Interviewer: The target is the S-adenosylmethionine-dependent methyltransferase Rv2258c-like winged HTH domain-containing protein from the Terrabacteria group.

Target sequence: MTNFNNQEAEDFAEKTLTMLNGAMLGIMMSIGHRTNLFETMAHMEASTSQEIAETAGLNERYVREWLSAMASGGVVEYNVVGHVFQLPVTSRQVV

Starting minibinder: PSSLAKLYNELERIASPRPGRAKVINPFLRLFKDALKKKAAEGEDDDDLTAEEMVEGIKPGIVKLLRSPQ

Modelled complex:
């Protein structure tokens, strides 16, 4: 079984993807702080992107994309029922 | 952004399939693209930007989009 080099390439590619996703997520988290999106969500129940954008005083189209990134990165919870996002207690301790 | 997308896609091809891998790149690139379009509409020429200038402008550009009127 000479599968070791393929496994090394797969491991490196996975590690690099994790690093790239982390870098992009870090940029998006910085934006969340600069725009007070995290602070806004910390004081809200699970809410739609429209409700979050209105409360934060921000553009919903782009809040929608920011929320998509946060949910994909596991920072924000997304519930498909009602299309609501929430900043969970565990994320509040870090952000 | 086509270079980042190209690199990302190649890494996905090499990596084992993984359900639930975080997919931050799609919303990130959509914001990045619109931030560049807004800079170009304001008369800035992205063709002459260095990589450092692009990185320096990405966060303020996205913040500007978030603060833009509906």
């Amino acid at each position: 079984m000479t599968n070791f080099n393929n496994q090394e390439a797969e491991d490196f590619a996975e590690k690099t993807l994790t690093m790239l996703n982390g870098a992009m997520l870090g940029i998006m988290m910085s934006i969340g702080h600069r725009t007070n999106l995290f602070e806004t969500m910390a004081h809200m129940e699970a809410s739609t992107s429209q409700e979050i954008a209105e409360t934060a005083g921000l553009n919903e189209r782009y809040v929608r994309e920011w929320l998509s990134a946060m949910a994909s990165g596991g920072v924000v919870e997304y519930n498909v029922v009602g299309h609501v996002f929430q900043l969970p207690v565990t994320s509040r301790q870090v952000v | 952004p086509s270079s980042l997308a190209k690199l990302y896609n190649e890494l996905e091809r090499i990596a084992s399939p993984r359900p639930g891998r975080a997919k931050v790149i799609n919303p990130f690139l959509r914001l990045f693209k619109d931030a560049l379009k807004k800079k170009a509409a304001e008369g800035e020429d992205d063709d002459d930007l260095t990589a450092e200038e692009m990185v320096e402008g990405i966060k303020p550009g996205i913040v500007k989009l978030l603060r833009s009127p509906q």

Designer: Every structure and binding effect here is computed, not measured.

Interviewer: Step one changes the binder's tyrosine 8 to histidine, arginine 18 to leucine and leucine 31 to phenylalanine. On the target, Tyr8 contacts Leu17, Asn21 and Met24, Arg18 pairs with Glu14, and Leu31 touches Met28, Tyr62 and Glu65.

Designer: Predicted affinity falls sharply, and no reliable binding arrangement emerges. No single mutation can be blamed.

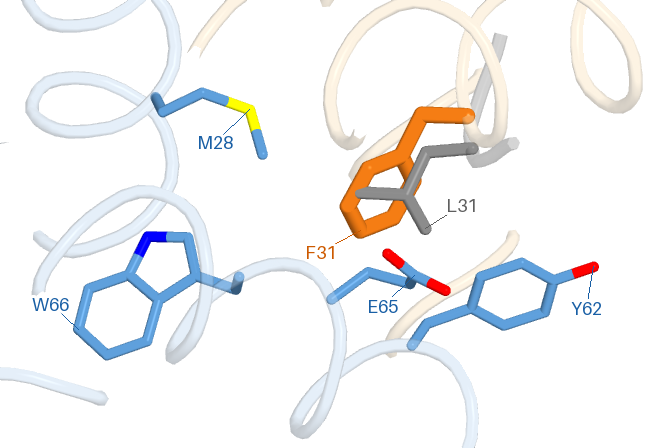
Leucine 31 to phenylalanine near target Met28, Tyr62 and Glu65, with the old side chain gray, the new orange and target residues blue. Throughout, dashed lines are the polar contacts of just the one model drawn; the discussion ignores those that don't recur across predictions.

Interviewer: What about tyrosine 8 to tryptophan, glutamate 12 to isoleucine and arginine 67 to glutamine? Glu12 touches target Leu17, and Arg67 hydrogen-bonds to target Arg34's backbone.

Designer: Predicted affinity hardly moves. Trp8 and Ile12 make no lasting contact and Gln67 grazes target Leu58, but new contacts from binder Ile14, Arg18 and Arg21 may compensate. The starting design stays.

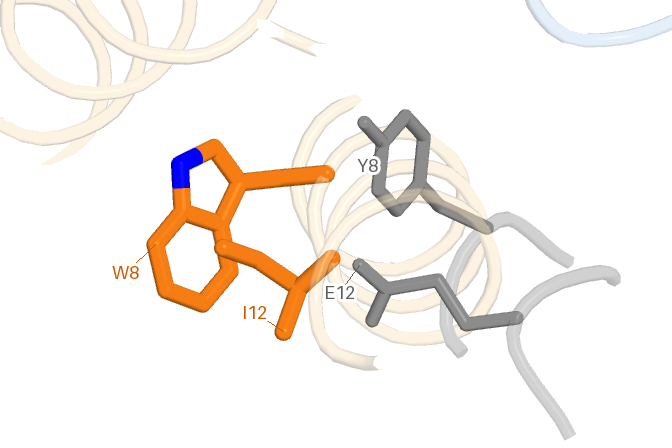
Tyrosine 8 to tryptophan and glutamate 12 to isoleucine, with the binders overlaid.

Interviewer: And valine 24 to proline? Val24 sits in the second helix against target Met24, Leu25 and Ser72.

Designer: That is predicted to destabilize the complex greatly. Pro24 has no steady hold on the target, so valine's branched, nonpolar shape probably matters.

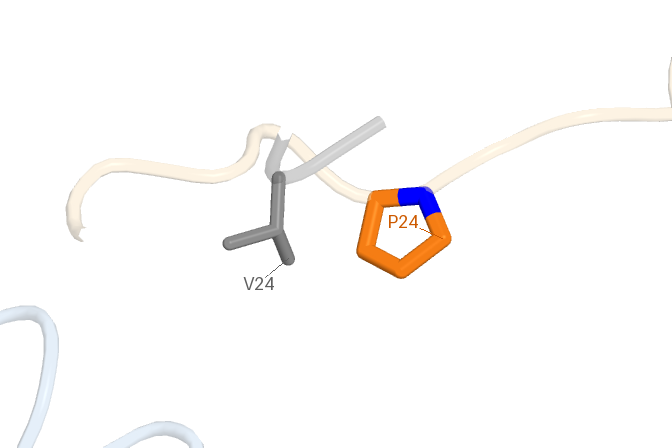
Valine 24 to proline, with the binders overlaid.

Interviewer: Next is proline 27 to lysine, where the ring rests on target Glu65, Ser68 and Ala69.

Designer: Predicted affinity falls steeply, leaving the binder's placement uncertain. Despite the nearby acid, this spot probably lacks room for a long, charged side chain.

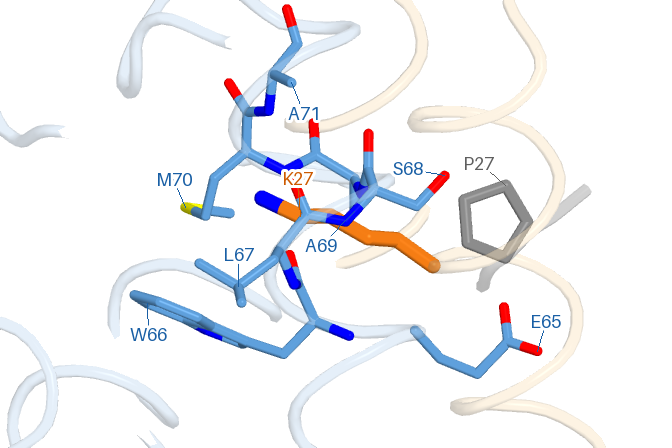
Proline 27 to lysine, overlaid near target Glu65, Ser68 and Ala69.

Interviewer: How about tyrosine 8 to glutamine, alanine 15 to glutamine and arginine 30 to lysine? Ala15 touches target Ala13, and Arg30 forms a salt bridge with target Glu65.

Designer: They are predicted to destabilize the complex severely, with no dependable docking. Lysine keeps the charge but not arginine's geometry, though any of the three could be responsible.

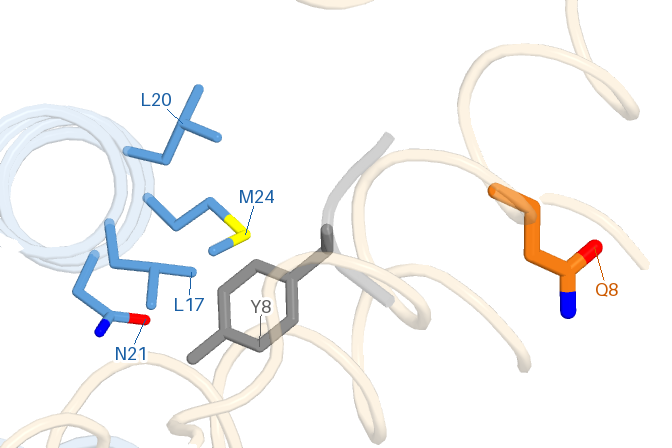
Tyrosine 8 to glutamine, overlaid near target Leu17, Asn21 and Met24.

Interviewer: What of glutamate 12 to phenylalanine alone, beside target Leu17?

Designer: Predicted affinity falls a long way. Phe12 only brushes that leucine, and binder Tyr8 leaves target Asn21 and Met24. Tyr8 also disengages harmlessly in step two, so the contacts don't fully explain this.

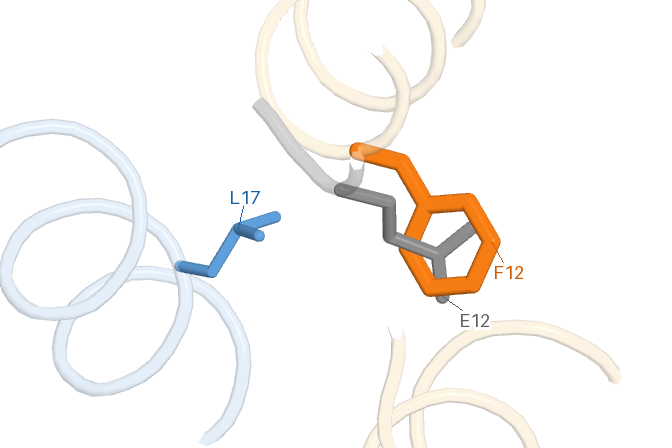
Glutamate 12 to phenylalanine beside target Leu17.

Interviewer: Now lysine 38 to glutamate, a second-helix position without steady target contact.

Designer: Predicted affinity rises greatly, making this the current lead. Glu38 makes no contact either, but the first helix rearranges: Leu11 and Ile14 reach target Leu20, while Tyr8 releases target Leu17 and Asn21. The benefit seems indirect, and its cause is unclear.

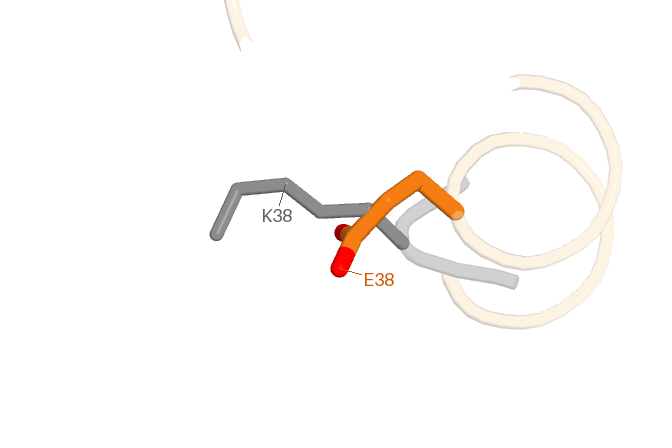
Lysine 38 to glutamate on the binder.

Interviewer: Then arginine 21 to glycine, aspartate 34 to tyrosine and arginine 67 to serine? Arg21 bonds to target Glu14, Thr18 and Asn21, Asp34 to target Tyr62, and Arg67 to target Arg34's backbone.

Designer: The set is predicted to destabilize the complex. Gly21 keeps only its backbone bond to target Asn21, Tyr34 touches target Tyr62 without hydrogen bonding, and Ser67 skims target Leu58. The lost polar bonds may add up.

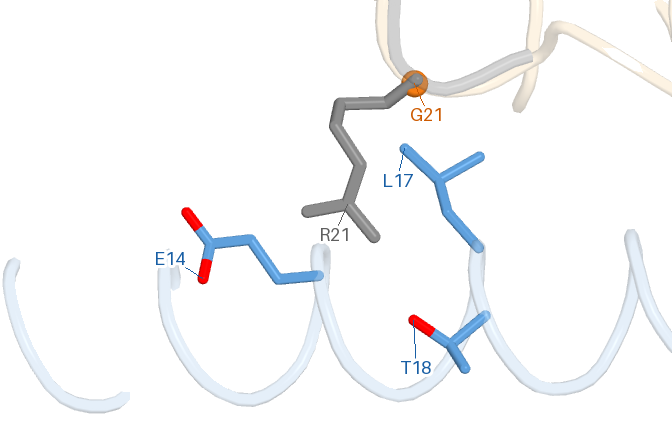
Arginine 21 to glycine near target Glu14, Leu17 and Thr18.

Interviewer: What does phenylalanine 28 to leucine do? The ring lies against target Met24, Ile27 and Met28.

Designer: Predicted affinity falls. Leucine reaches the same residues but probably fills the patch less fully, and binder Val24 loses its backbone bond to target Asn21.

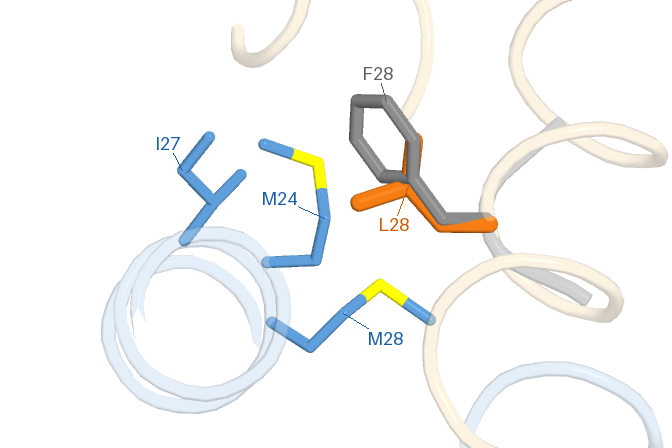
Phenylalanine 28 to leucine against target Met24, Ile27 and Met28.

Interviewer: Consider arginine 18 to lysine, arginine 21 to lysine and valine 24 to alanine. The arginines pair with target Glu10 and Glu14 respectively, and Val24 contacts target Asn21, Met24, Leu25 and Ser72.

Designer: Predicted affinity falls heavily, with no trustworthy placement. The charges survive, so lost valine packing is a plausible cause, though it isn't isolated.

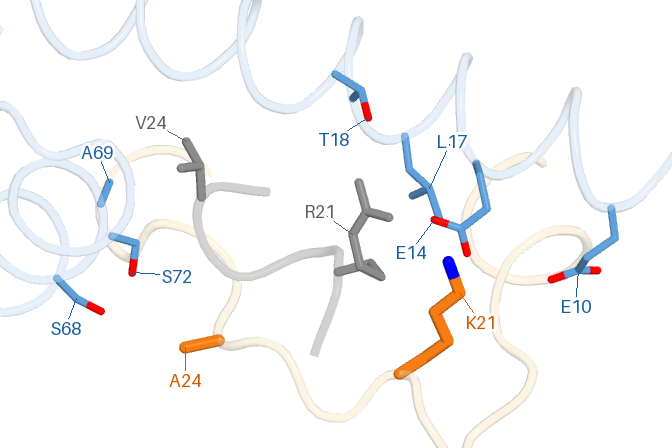
Valine 24 to alanine and arginine 21 to lysine, overlaid near target Glu14, Thr18 and Ser72.

Interviewer: And arginine 21 to leucine, leucine 31 to methionine and leucine 65 to histidine? Arg21 pairs with target Glu14, and both leucines touch target Tyr62.

Designer: These are predicted to destabilize the complex badly, leaving its arrangement unresolved. Disturbing both sides of the packing around target Tyr62 may contribute.

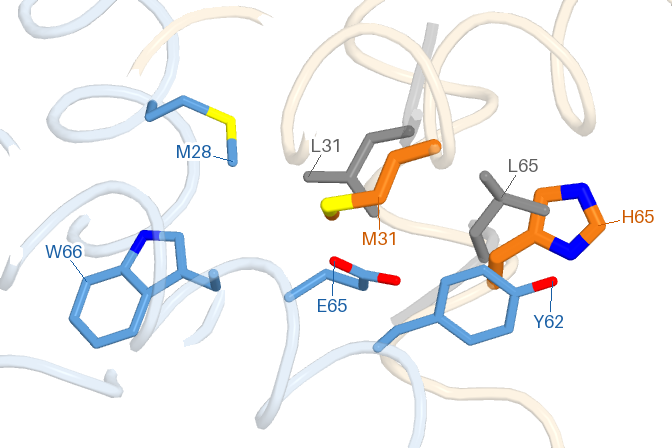
Leucine 31 to methionine and leucine 65 to histidine near target Met28 and Tyr62.

Interviewer: Next come lysine 23 to proline, alanine 51 to proline and lysine 59 to isoleucine. Lys23's backbone bonds to target Ser72, and Ala51 makes no contact. Lys59 touches target Ile27 and Ile31, bonds to Ser30 and lies near Arg34.

Designer: Together they are predicted to stabilize the complex, and become the current lead. Pro23 keeps the bond and also nestles against target Ser72, while Pro51 stays clear. Ile59 meets target Ile27 and Arg34. Removing a like charge there and stiffening the loop could both help.

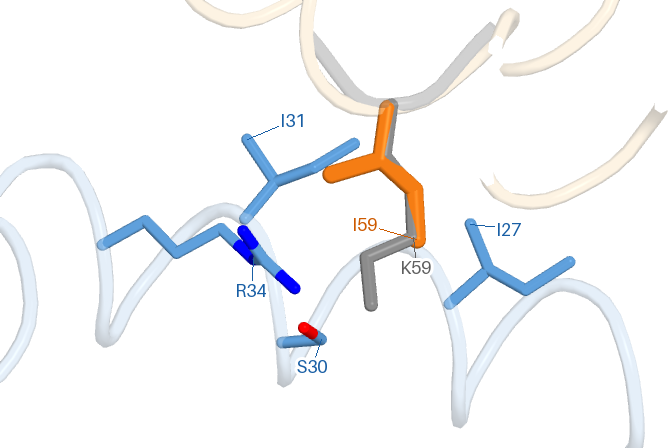
Lysine 59 to isoleucine near target Ile27, Ser30, Ile31 and Arg34.

Interviewer: What about arginine 30 to glutamate, leucine 31 to lysine and valine 63 to isoleucine? The first two contact target Glu65, and Val63 touches target Ile31, Arg34 and Thr35.

Designer: Predicted affinity falls drastically, and no convincing complex forms. Likely problems are an acid facing target Glu65 and a charge entering nonpolar packing.

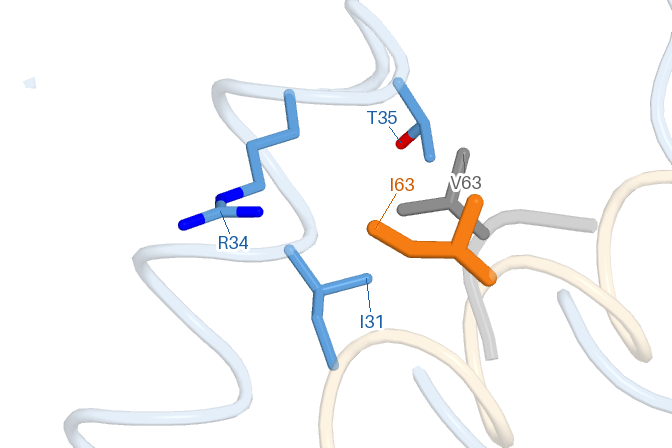
Valine 63 to isoleucine near target Ile31, Arg34 and Thr35.

Interviewer: And phenylalanine 28 to histidine, at the patch of target Met24, Ile27 and Met28?

Designer: It is predicted to destabilize the complex strongly. The binder shifts, putting His28 against target Asn21, Met24, Leu25 and Ala69. Given the leucine result, this patch seems to need both bulk and hydrophobicity.

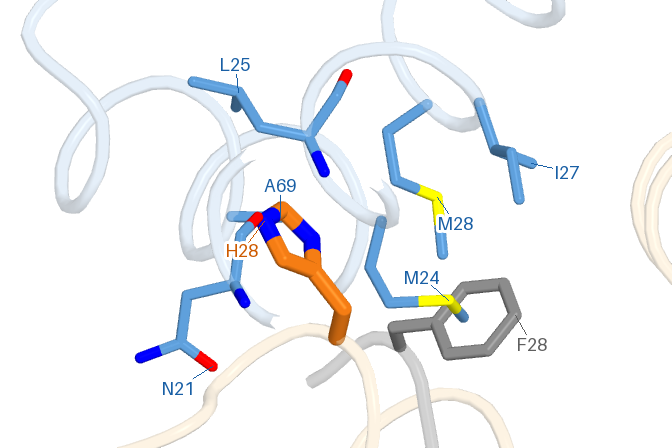
Phenylalanine 28 to histidine near target Met24, Leu25 and Met28.

Interviewer: Take arginine 18 to glutamate, alanine 22 to tyrosine and serine 68 to threonine. Arg18 pairs with target Glu10, Ala22 grazes target Asn21, and Ser68 hydrogen-bonds to target Asn59.

Designer: Predicted affinity falls. Tyr22 gains target Leu17 and Thr18, but Glu18 disengages and Thr68 keeps only its backbone bond. Binder Arg21 and Pro23 lose their backbone bonds too, which may outweigh the added packing.

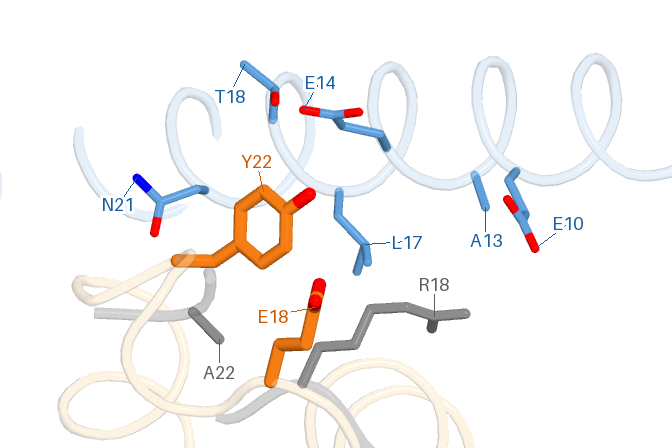
Alanine 22 to tyrosine and arginine 18 to glutamate near target Glu10, Leu17 and Asn21.

Interviewer: How about proline 23 to serine and isoleucine 25 to glutamine? Pro23 holds target Ser72, while Ile25 touches target Leu20 and bonds to Asn21 through its backbone.

Designer: The pair is predicted to destabilize the complex substantially. Neither new residue stays in contact, suggesting this stretch needs rigidity, nonpolar packing or both.

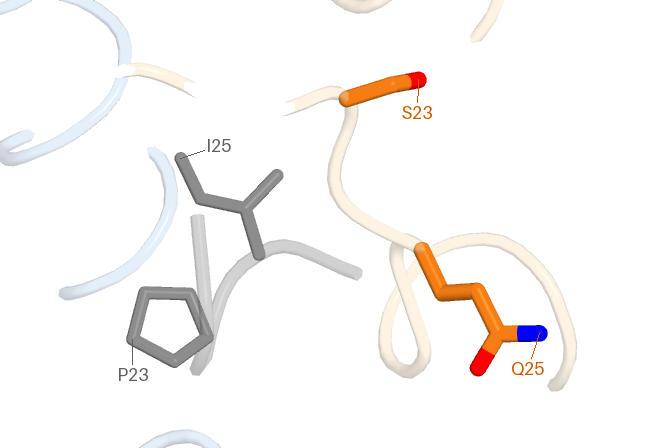
Isoleucine 25 to glutamine and proline 23 to serine, with the binders overlaid.

Interviewer: Now glycine 57 to serine and proline 60 to glutamate, both in the third helix without steady target contact.

Designer: Predicted affinity rises, so this becomes the current lead. Ser57 makes no contact and Glu60 just reaches target Arg34. However, binder Glu56 now forms a salt bridge with that arginine, and Ile59 gains target Ile31. Replacing two poor helix formers may position these neighbors better.

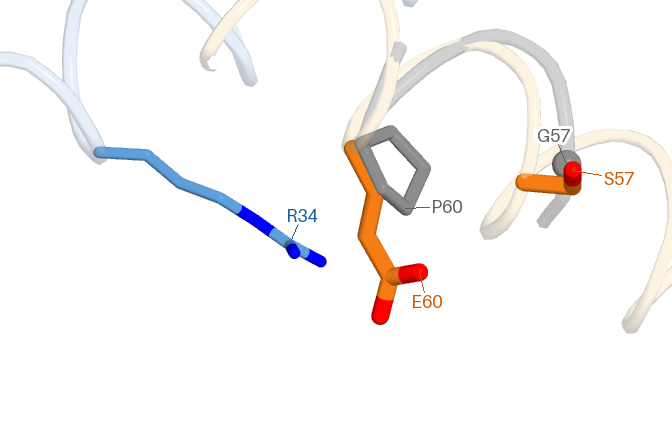
Proline 60 to glutamate and glycine 57 to serine near target Arg34.

Interviewer: And isoleucine 14 to valine with arginine 21 to glutamate? Ile14 touches target Leu20, while Arg21 now rests on target Leu17 and bonds to Asn21 through its backbone.

Designer: Predicted affinity is essentially unchanged, and the current lead stands. Val14 touches target Leu17 instead. Glu21 keeps the backbone bond, which may matter more here than charge.

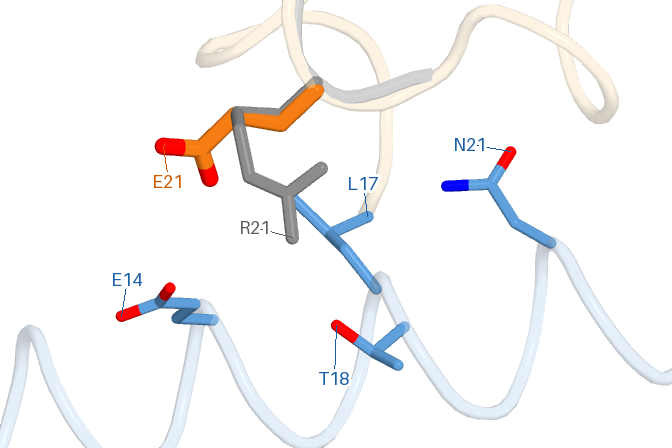
Arginine 21 to glutamate near target Glu14, Leu17 and Asn21.

Interviewer: Which design comes out best?

Designer: The one carrying Pro23, Glu38, Pro51, Ser57, Ile59 and Glu60. Its predicted affinity is far above the start's, and its interface is confidently modelled.

Final sequence: PSSLAKLYNELERIASPRPGRAPVINPFLRLFKDALKEKAAEGEDDDDLTPEEMVESIIEGIVKLLRSPQ

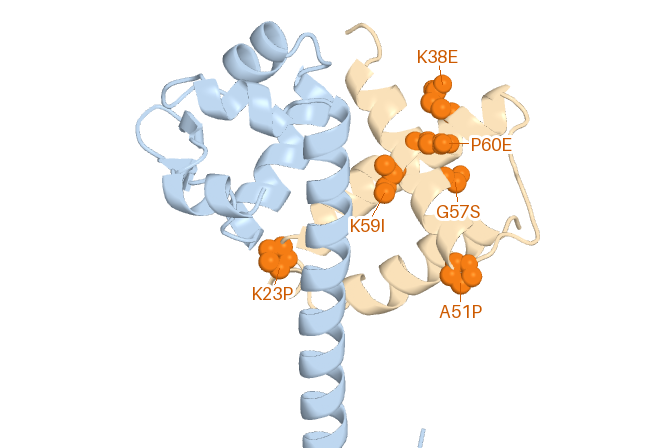
The final complex, with the target pale blue, the binder pale orange and changed side chains as orange spheres.

Interviewer: So what does this target want?

Designer: The predictions favor a nonpolar center on the binder's second helix: branched Val24 against target Met24 and Leu25, compact Pro27 against target Ala69, and aromatic Phe28 over target Met24 and Met28. Single mutations support all three.

Other preferences rest on grouped mutations or contacts alone. Binder Leu31, Leu65 and Leu66 surround target Tyr62, Ile59, Ile62 and Val63 cover target Ile31, and Leu11, Ile14 and Ile25 meet target Leu20. Around these, the predictions favor complementary charges: binder Arg30 with target Glu65, Arg18 with target Glu10, and Glu56 with target Arg34. They also favor backbone hydrogen bonds to target Asn21, Asn59 and Ser72.

Away from the interface, they prefer glutamate to lysine at binder position 38. They disfavor shrinking the central phenylalanine, putting polar side chains into the nonpolar patches, and setting like charges face to face.